How can a small helical protein cover a surface that mixes oily side chains with acids, bases and exposed backbone? Burying the oily parts is favorable, but polar groups stripped of water need new partners. The target posing this problem is a DUF5301 domain-containing protein from an unclassified Geomicrobium. All structures and binding effects here are model predictions, and experiments might disagree.

Target: MIRFIKRATPSFIVLLIASAIYIWFWDMNRQSTIADELQETEESFGPFDDIQLIDMDSEKRVRNQEELVNFLQQIGDVDIILTDEPRGDYLYEFVFRNDEDNITTLWTIYENGVYFIAHNNYAATDADDNLIQQIENADFHWE

Starting binder: SKEEEIKKIFKDNKERHIKIIEEKGLTSKRDLWMVVRSFIYEIREVNPEVSDYSDDLVDAISELIDAYLSGDMSLDEMFDQLAEEIEEAIDK

Structure prediction before any mutation:
């Protein structure tokens, strides 16, 4: 029964298991940033060559690309985390266009500060990073 | 009628969104959800009543995408069922 079968090192297998456990726990508790989520989206569906922000109440839109890019860069470092909070009313939506592939990508923002990105709800980890307040305080040209 | 208009939009756009999924080789739930949201957005541009993602609609969409990813459903079937779920959500 006992043979010298030392082709695989037990240490390596333990490291693989430990790494998987560490990655799983880190991923469960992982915070991301708005920039991280936008980058992941752009990797699949980009490049985005047109952005709009829609106010769902007035149906007005921001179409100025410089204003939108500057705003997104400003909020890119906001920390977000998965949330089980129910969504509130539909308040704002970013619309990202890739004209080459003719596809639209959406990022939905609810009045209670929940973000619906792809299939997940997120919230800012710091209440002071409320995206609603930042949108409303931005000097956007609504048309 | 709204139902006829919505069905026409679904039919006209189904093939385009299937083509996006197939040409890009999309295999993740995240990416498929984003294509579904694009599909719904185009319907919403004609019918604003489609603007809200209720928890029931979100769950139904997730189940349809899971069925496709597991091989239990084709893309064609997934979008046909999606159209039915969206129509039911509008009628409520």
């Amino acid at each position: 029964m006992i043979r010298f079968i030392k082709r695989a090192t037990p240490s390596f297998i333990v490291l693989l298991i430990a790494s998987a456990i560490y990655i799983w726990f880190w991923d469960m508790n992982r915070q991301s940033t708005i920039a991280d989520e936008l980058q992941e989206t752009e990797e699949s569906f980009g490049p985005f060559d047109d952005i709009q922000l829609i106010d769902m109440d007035s149906e007005k839109r921001v179409r100025n690309q410089e204003e939108l890019v500057n705003f997104l860069q400003q909020i890119g470092d906001v920390d977000i985390i998965l949330t089980d909070e129910p969504r509130g009313d539909y308040l704002y939506e970013f619309v990202f266009r890739n004209d080459e592939d003719n596809i639209t990508t959406l990022w939905t923002i609810y009045e209670n500060g929940v973000y619906f990105i792809a299939h997940n709800n997120y919230a800012a980890t710091d209440a002071d990073d409320n995206l609603i307040q930042q949108i409303e305080n931005a000097d956007f040209h609504w048309e | 009628s709204k139902e006829e208009e919505i069905k026409k939009i679904f039919k006209d756009n189904k093939e385009r969104h299937i083509k996006i999924i197939e040409e890009k080789g999309l295999t993740s739930k995240r990416d498929l959800w984003m294509v579904v949201r694009s599909f719904i957005y185009e319907i919403r541009e004609v019918n604003p009543e489609v603007s809200d993602y209720s928890d029931d609609l979100v769950d139904a969409i997730s189940e349809l995408i899971d069925a496709y990813l597991s091989g239990d459903m084709s893309l064609d079937e997934m979008f046909d069922q999606l159209a039915e779920e969206i129509e039911e959500a509008i009628d409520k």

Each variant is compared with the parent, the best design so far. Residues are the binder's unless assigned to the target. Swaps at positions 16–24 lie in helix 1, 30–45 in helix 2, and 51–61 in helix 3.

What follows from W to F at position 33, D to R at 55 and V to D at 58?

Result: The variant is predicted to improve binding and becomes the parent. The smaller F33 still covers target F116, A118 and H119, and D58 gains a hydrogen bond to target Y90. D59 replaces position 55 as the salt-bridge partner of target R87. No swap can be credited alone.

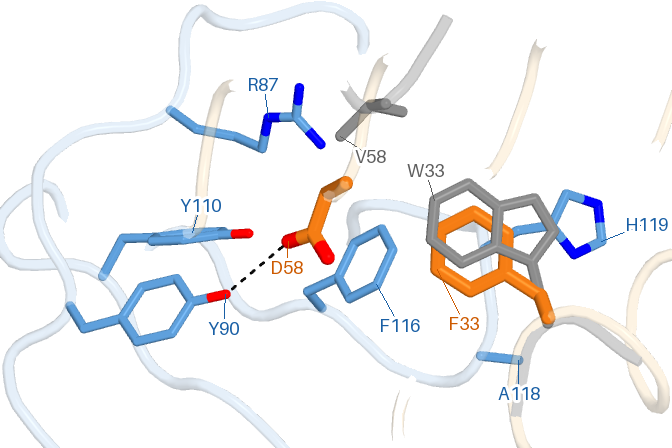
W to F at 33 and V to D at 58 (old side chains gray, new orange), near target Y90 and F116 (blue). These views use one predicted model apiece and draw its polar contacts as dashes; the text follows the consensus of the predictions, so the two can differ.

What about R to Y at position 30, F to Y at 33 and R to L at 37?

Result: Together they are predicted to impair binding severely. Y30 loses the salt bridge to target E40, Y33 retains only target F116, and L37 cannot replace arginine's hydrogen bonds to target Y90 and T108.

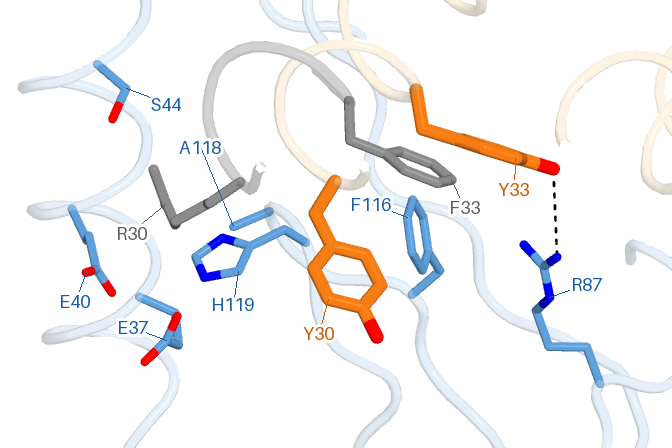
R to Y at 30 and F to Y at 33, with target E40 and F116.

How do D to W at position 31, M to V at 34 and R to T at 37 fare?

Result: They are predicted to impair binding. W31 spreads across a target helix but gives up the hydrogen bond to target S44. The shorter V34 loses target T41, and T37 only grazes target L106.

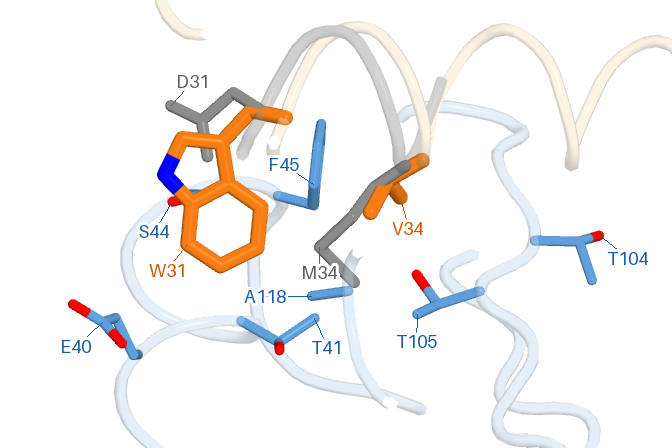
D to W at 31 and M to V at 34, with target T41, S44 and F45.

And R to E at position 16, R to H at 37 and R to Q at 44?

Result: These are predicted to impair binding greatly. E16 still hydrogen-bonds to target N102, but H37 keeps only its packing against target F116, and neutral Q44 loses the salt bridge to target E93.

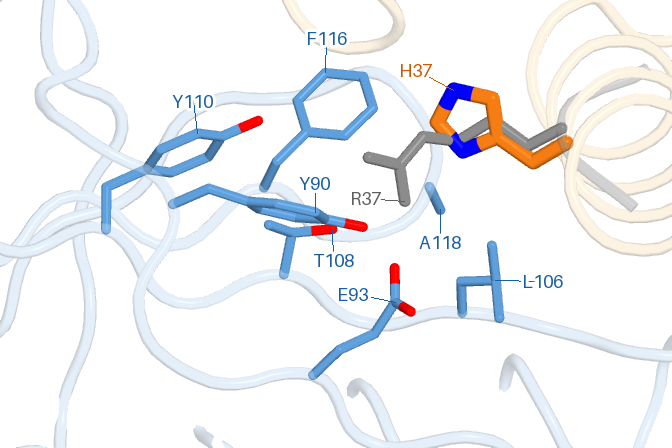
R to H at 37, with target Y90, T108 and F116.

What comes of E to R at position 23, R to Q at 37 and S to Q at 54?

Result: The swaps are predicted to improve binding and are carried forward. Q37 trades arginine's hydrogen bonds for one to the backbone of target L106, perhaps satisfying that strand without burying a charge. Q54 rests on target Y90, as serine did, and R23 makes no lasting contact in this model.

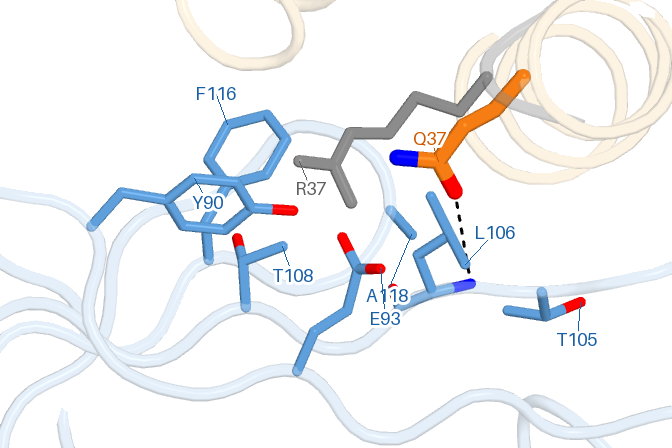
R to Q at 37, with target L106 and T108.

Do D to P at position 31 and F to I at 33 suit the site?

Result: The pair is predicted to impair binding. P31 touches target F45 but cannot hydrogen-bond to target S44, while I33, with no aromatic ring, loses target F116.

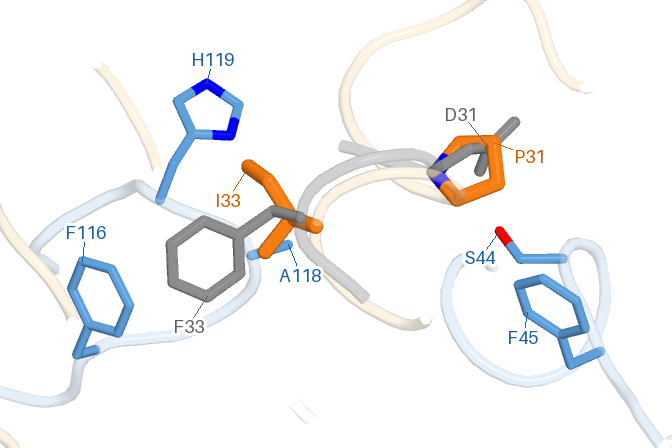
D to P at 31 and F to I at 33, with target S44 and F116.

What happens with Q to H at position 37, S to N at 38 and S to F at 51?

Result: They are predicted to impair binding sharply. H37 loses the bond to the target L106 backbone, and N38 keeps its hydrogen bond to target T104 but no longer packs there. F51's new packing on target M56 and Y90 apparently does not compensate.

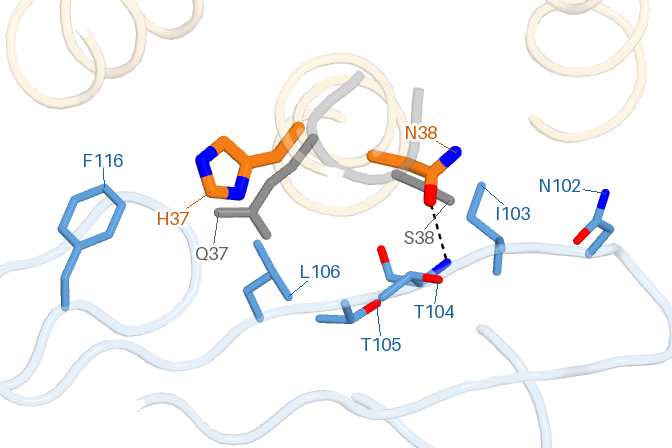
Q to H at 37 and S to N at 38, with target T104 and L106.

How about R to Q at position 16, R to H at 30 and F to Y at 33?

Result: This set is predicted to impair binding. Q16 drops the bond to the target N102 backbone, and H30 forfeits salt bridges to target E37 and E40. Y33 packs as phenylalanine does, leaving its role unclear.

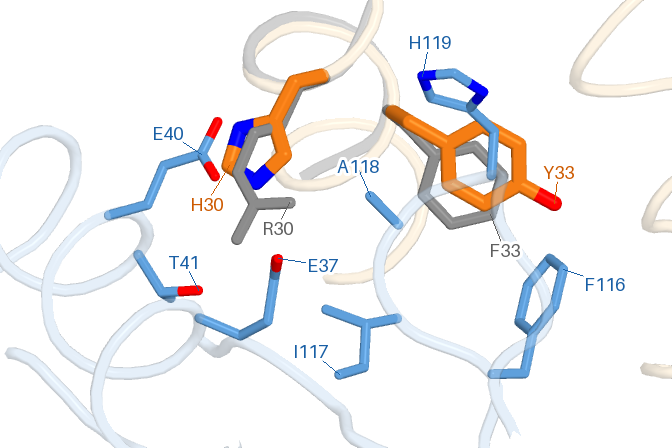
R to H at 30 and F to Y at 33, with target E37, E40 and F116.

What if R to Q at position 16 accompanies K to R at 24?

Result: This is predicted to impair binding. Q16 hydrogen-bonds to target N102, and R24 keeps the salt bridge to target D101 but stops packing on target F45. Q37 also loses its backbone partner, so the cost may be indirect.

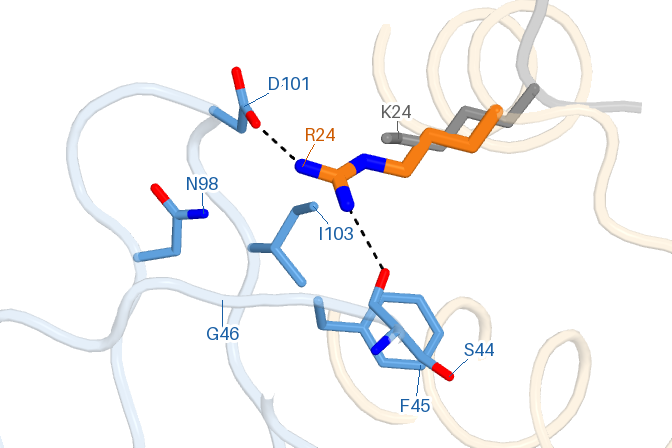
K to R at 24, with target F45 and D101.

Where do R to T at position 16, R to K at 30 and R to E at 55 lead?

Result: The combination is predicted to impair binding. Short T16 loses target N102, and K30 keeps its salt bridges but loses the hydrogen bond to target T41. E55 pairs with target R87, at the expense of bonds to that loop's backbone.

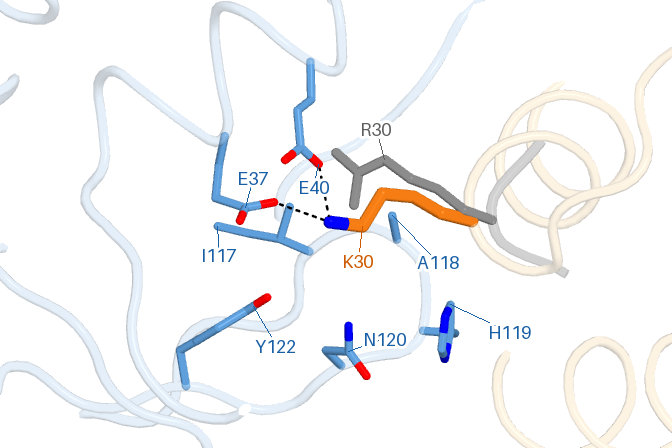
R to K at 30, with target E37 and E40.

What do R to P at position 55 and D to E at 56 do?

Result: Predicted binding is essentially unchanged, so the parent stays. P55 hydrogen-bonds to target R87 through its own backbone and packs on target Y90 and Y110, plausibly offsetting the lost arginine. Neither acid at 56 has a steady partner.

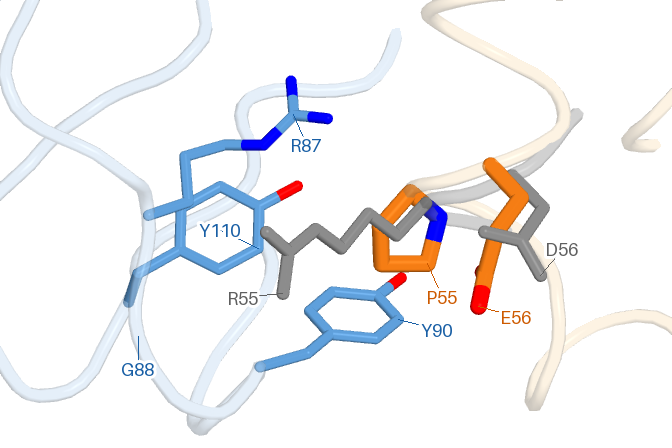
R to P at 55 and D to E at 56, with target R87, Y90 and Y110.

How do Y to H at position 41, R to K at 44 and D to E at 59 compare?

Result: They are predicted to impair binding. The smaller H41 loses packing on target L106 and the hydrogen bond to target R61. K44 preserves the salt bridge to target E93, but E59, despite its unchanged charge, no longer pairs with target R87.

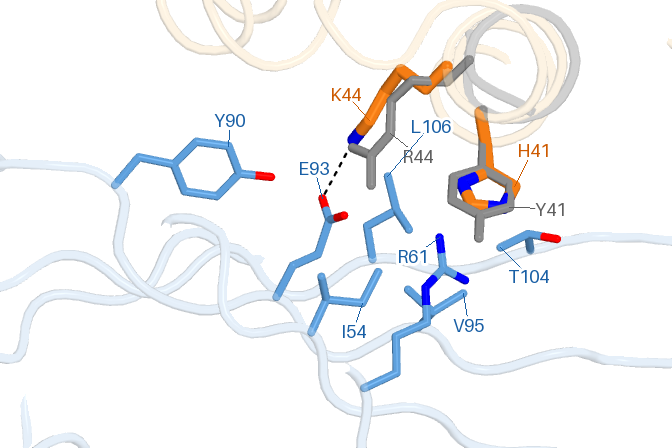
Y to H at 41 and R to K at 44, with target R61, E93 and L106.

What about R to H at position 30 with M to S at 34?

Result: Predicted binding hardly moves, and the parent is kept. H30 lies against target E40, T41 and A118 without salt bridges, while S34 touches only target F45. These losses do not explain the outcome, which suggests that R30's salt bridges are dispensable here.

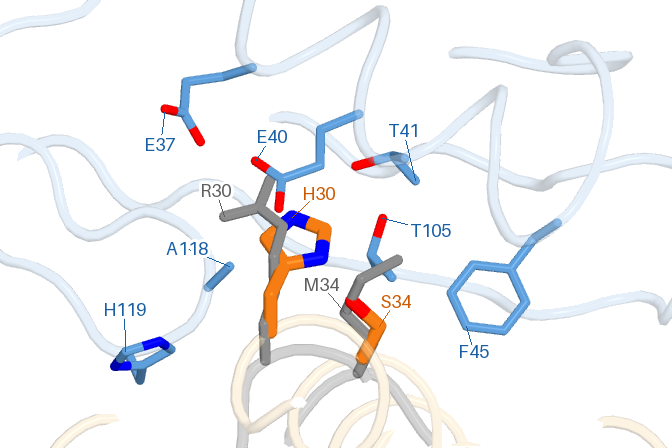
R to H at 30 and M to S at 34, with target E40, T41 and F45.

What follows from E to K at position 45, Q to G at 54 and D to E at 59?

Result: The variant is predicted to impair binding severely. K45 has no partner, G54 loses target Y90 and E59 loses target R87. Glycine's flexibility may also loosen helix 3.

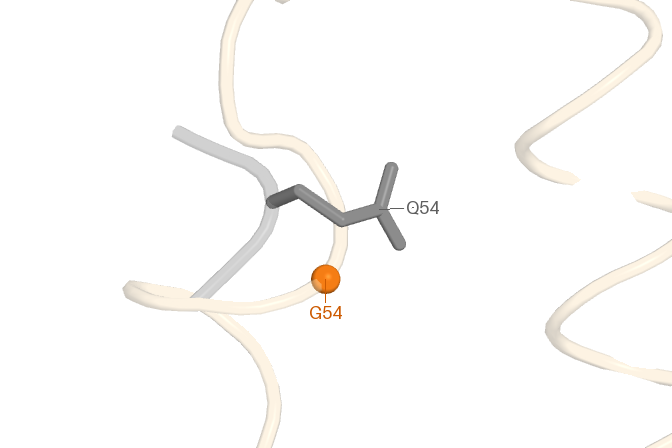
Q to G at 54, with the old binder laid onto the new pose and no target residue near enough to draw.

And Q to G at position 54 with R to P at 55?

Result: This pair is predicted to impair binding greatly. Neither position holds the target now, and D59's salt bridge disappears. Because P55 is tolerated beside Q54, glycine, alone or next to proline, is the likely cause.

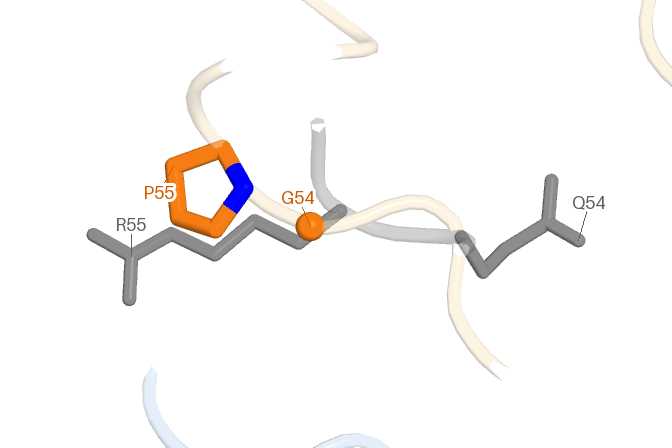
Q to G at 54 and R to P at 55, with the old binder laid onto the new pose and no target residue within drawing range.

How do F to Y at position 33, Y to F at 41 and Q to N at 54 fare?

Result: They are predicted to impair binding heavily. Both rings keep their packing, but F41 lacks the hydroxyl that bonds to target R61. The shorter N54 leaves target Y90, and Q37 comes away from target L106.

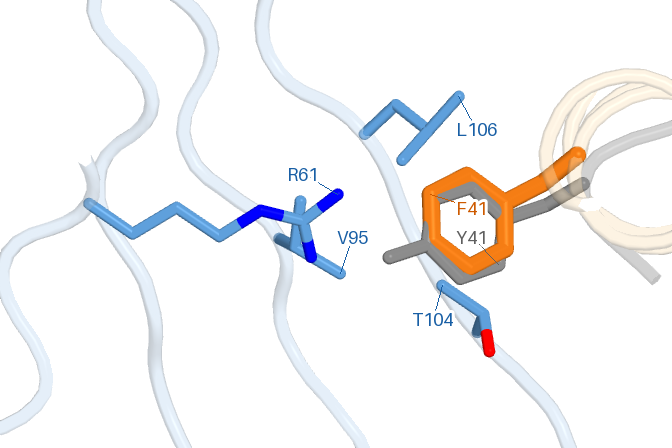
Y to F at 41, with target R61, V95 and L106.

What comes of M to I at position 34 and I to A at 61?

Result: The swaps are predicted to improve binding, giving a new parent. Branched I34 keeps target T41, F45 and T105 and adds target A118, perhaps filling this patch more snugly. Position 61 makes no steady target contact either way, though an indirect effect is possible.

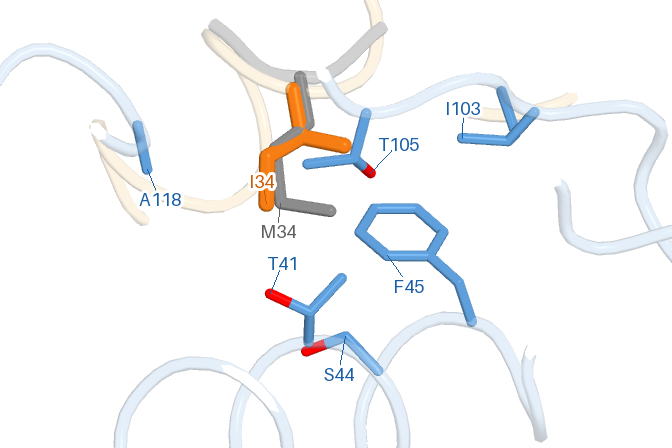
M to I at 34, with target T41, F45, T105 and A118.

What happens with R to A at position 30, V to N at 35 and Q to K at 37?

Result: These are predicted to impair binding. A30 abandons the target's acids, polar N35 pulls back from oily target F45 and I103, and K37 loses the bond to the target L106 backbone.

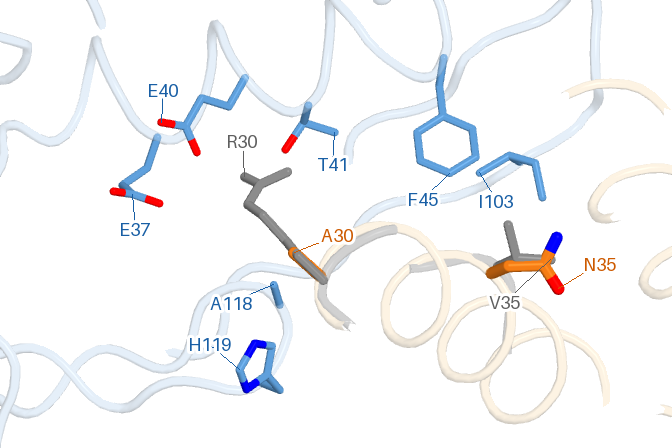
R to A at 30 and V to N at 35, with target E37, E40, F45 and I103.

The best design therefore carries R23, F33, I34, Q37, Q54, R55, D58 and A61. It has a confidently modelled interface and is predicted to bind far better than the start.

Final binder: SKEEEIKKIFKDNKERHIKIIERKGLTSKRDLFIVVQSFIYEIREVNPEVSDYQRDLDDAASELIDAYLSGDMSLDEMFDQLAEEIEEAIDK

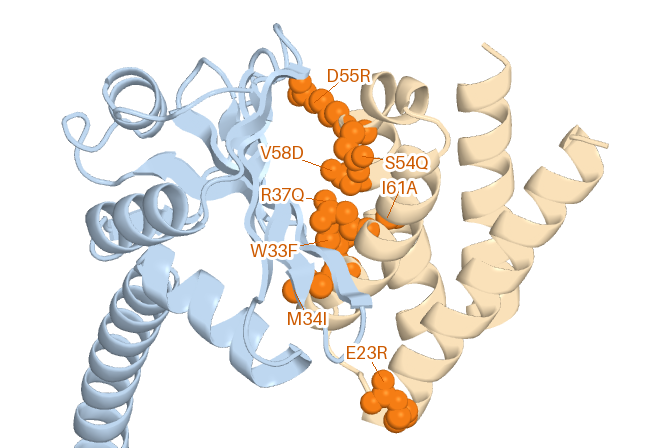
The final complex, target pale blue and binder pale orange, with changed side chains as orange spheres.

The predictions favor an oily core on helix 2: F33 against target F116, I34 and V35 around target F45, and Y41 over target V95 and L106. Beside it, they favor neutral Q37 and small S38 bonding to the target's strand backbone.

At the rim, the favored design sets R23 and K24 against target D101, R30 against target E37 and E40, R44 against target E93 and D59 against target R87. R16 bonds to the target N102 backbone and D31 to target S44, while Q54 ends up packed on target L106. Positions 30 and 55 allow some latitude.

Since swaps come in groups, the warnings are inferences: avoid glycine or asparagine at 54, tyrosine at 33, and replacing Q37 or R16. Even swaps that conserve charge can cost predicted binding, so a side chain's reach and shape deserve as much attention as its charge.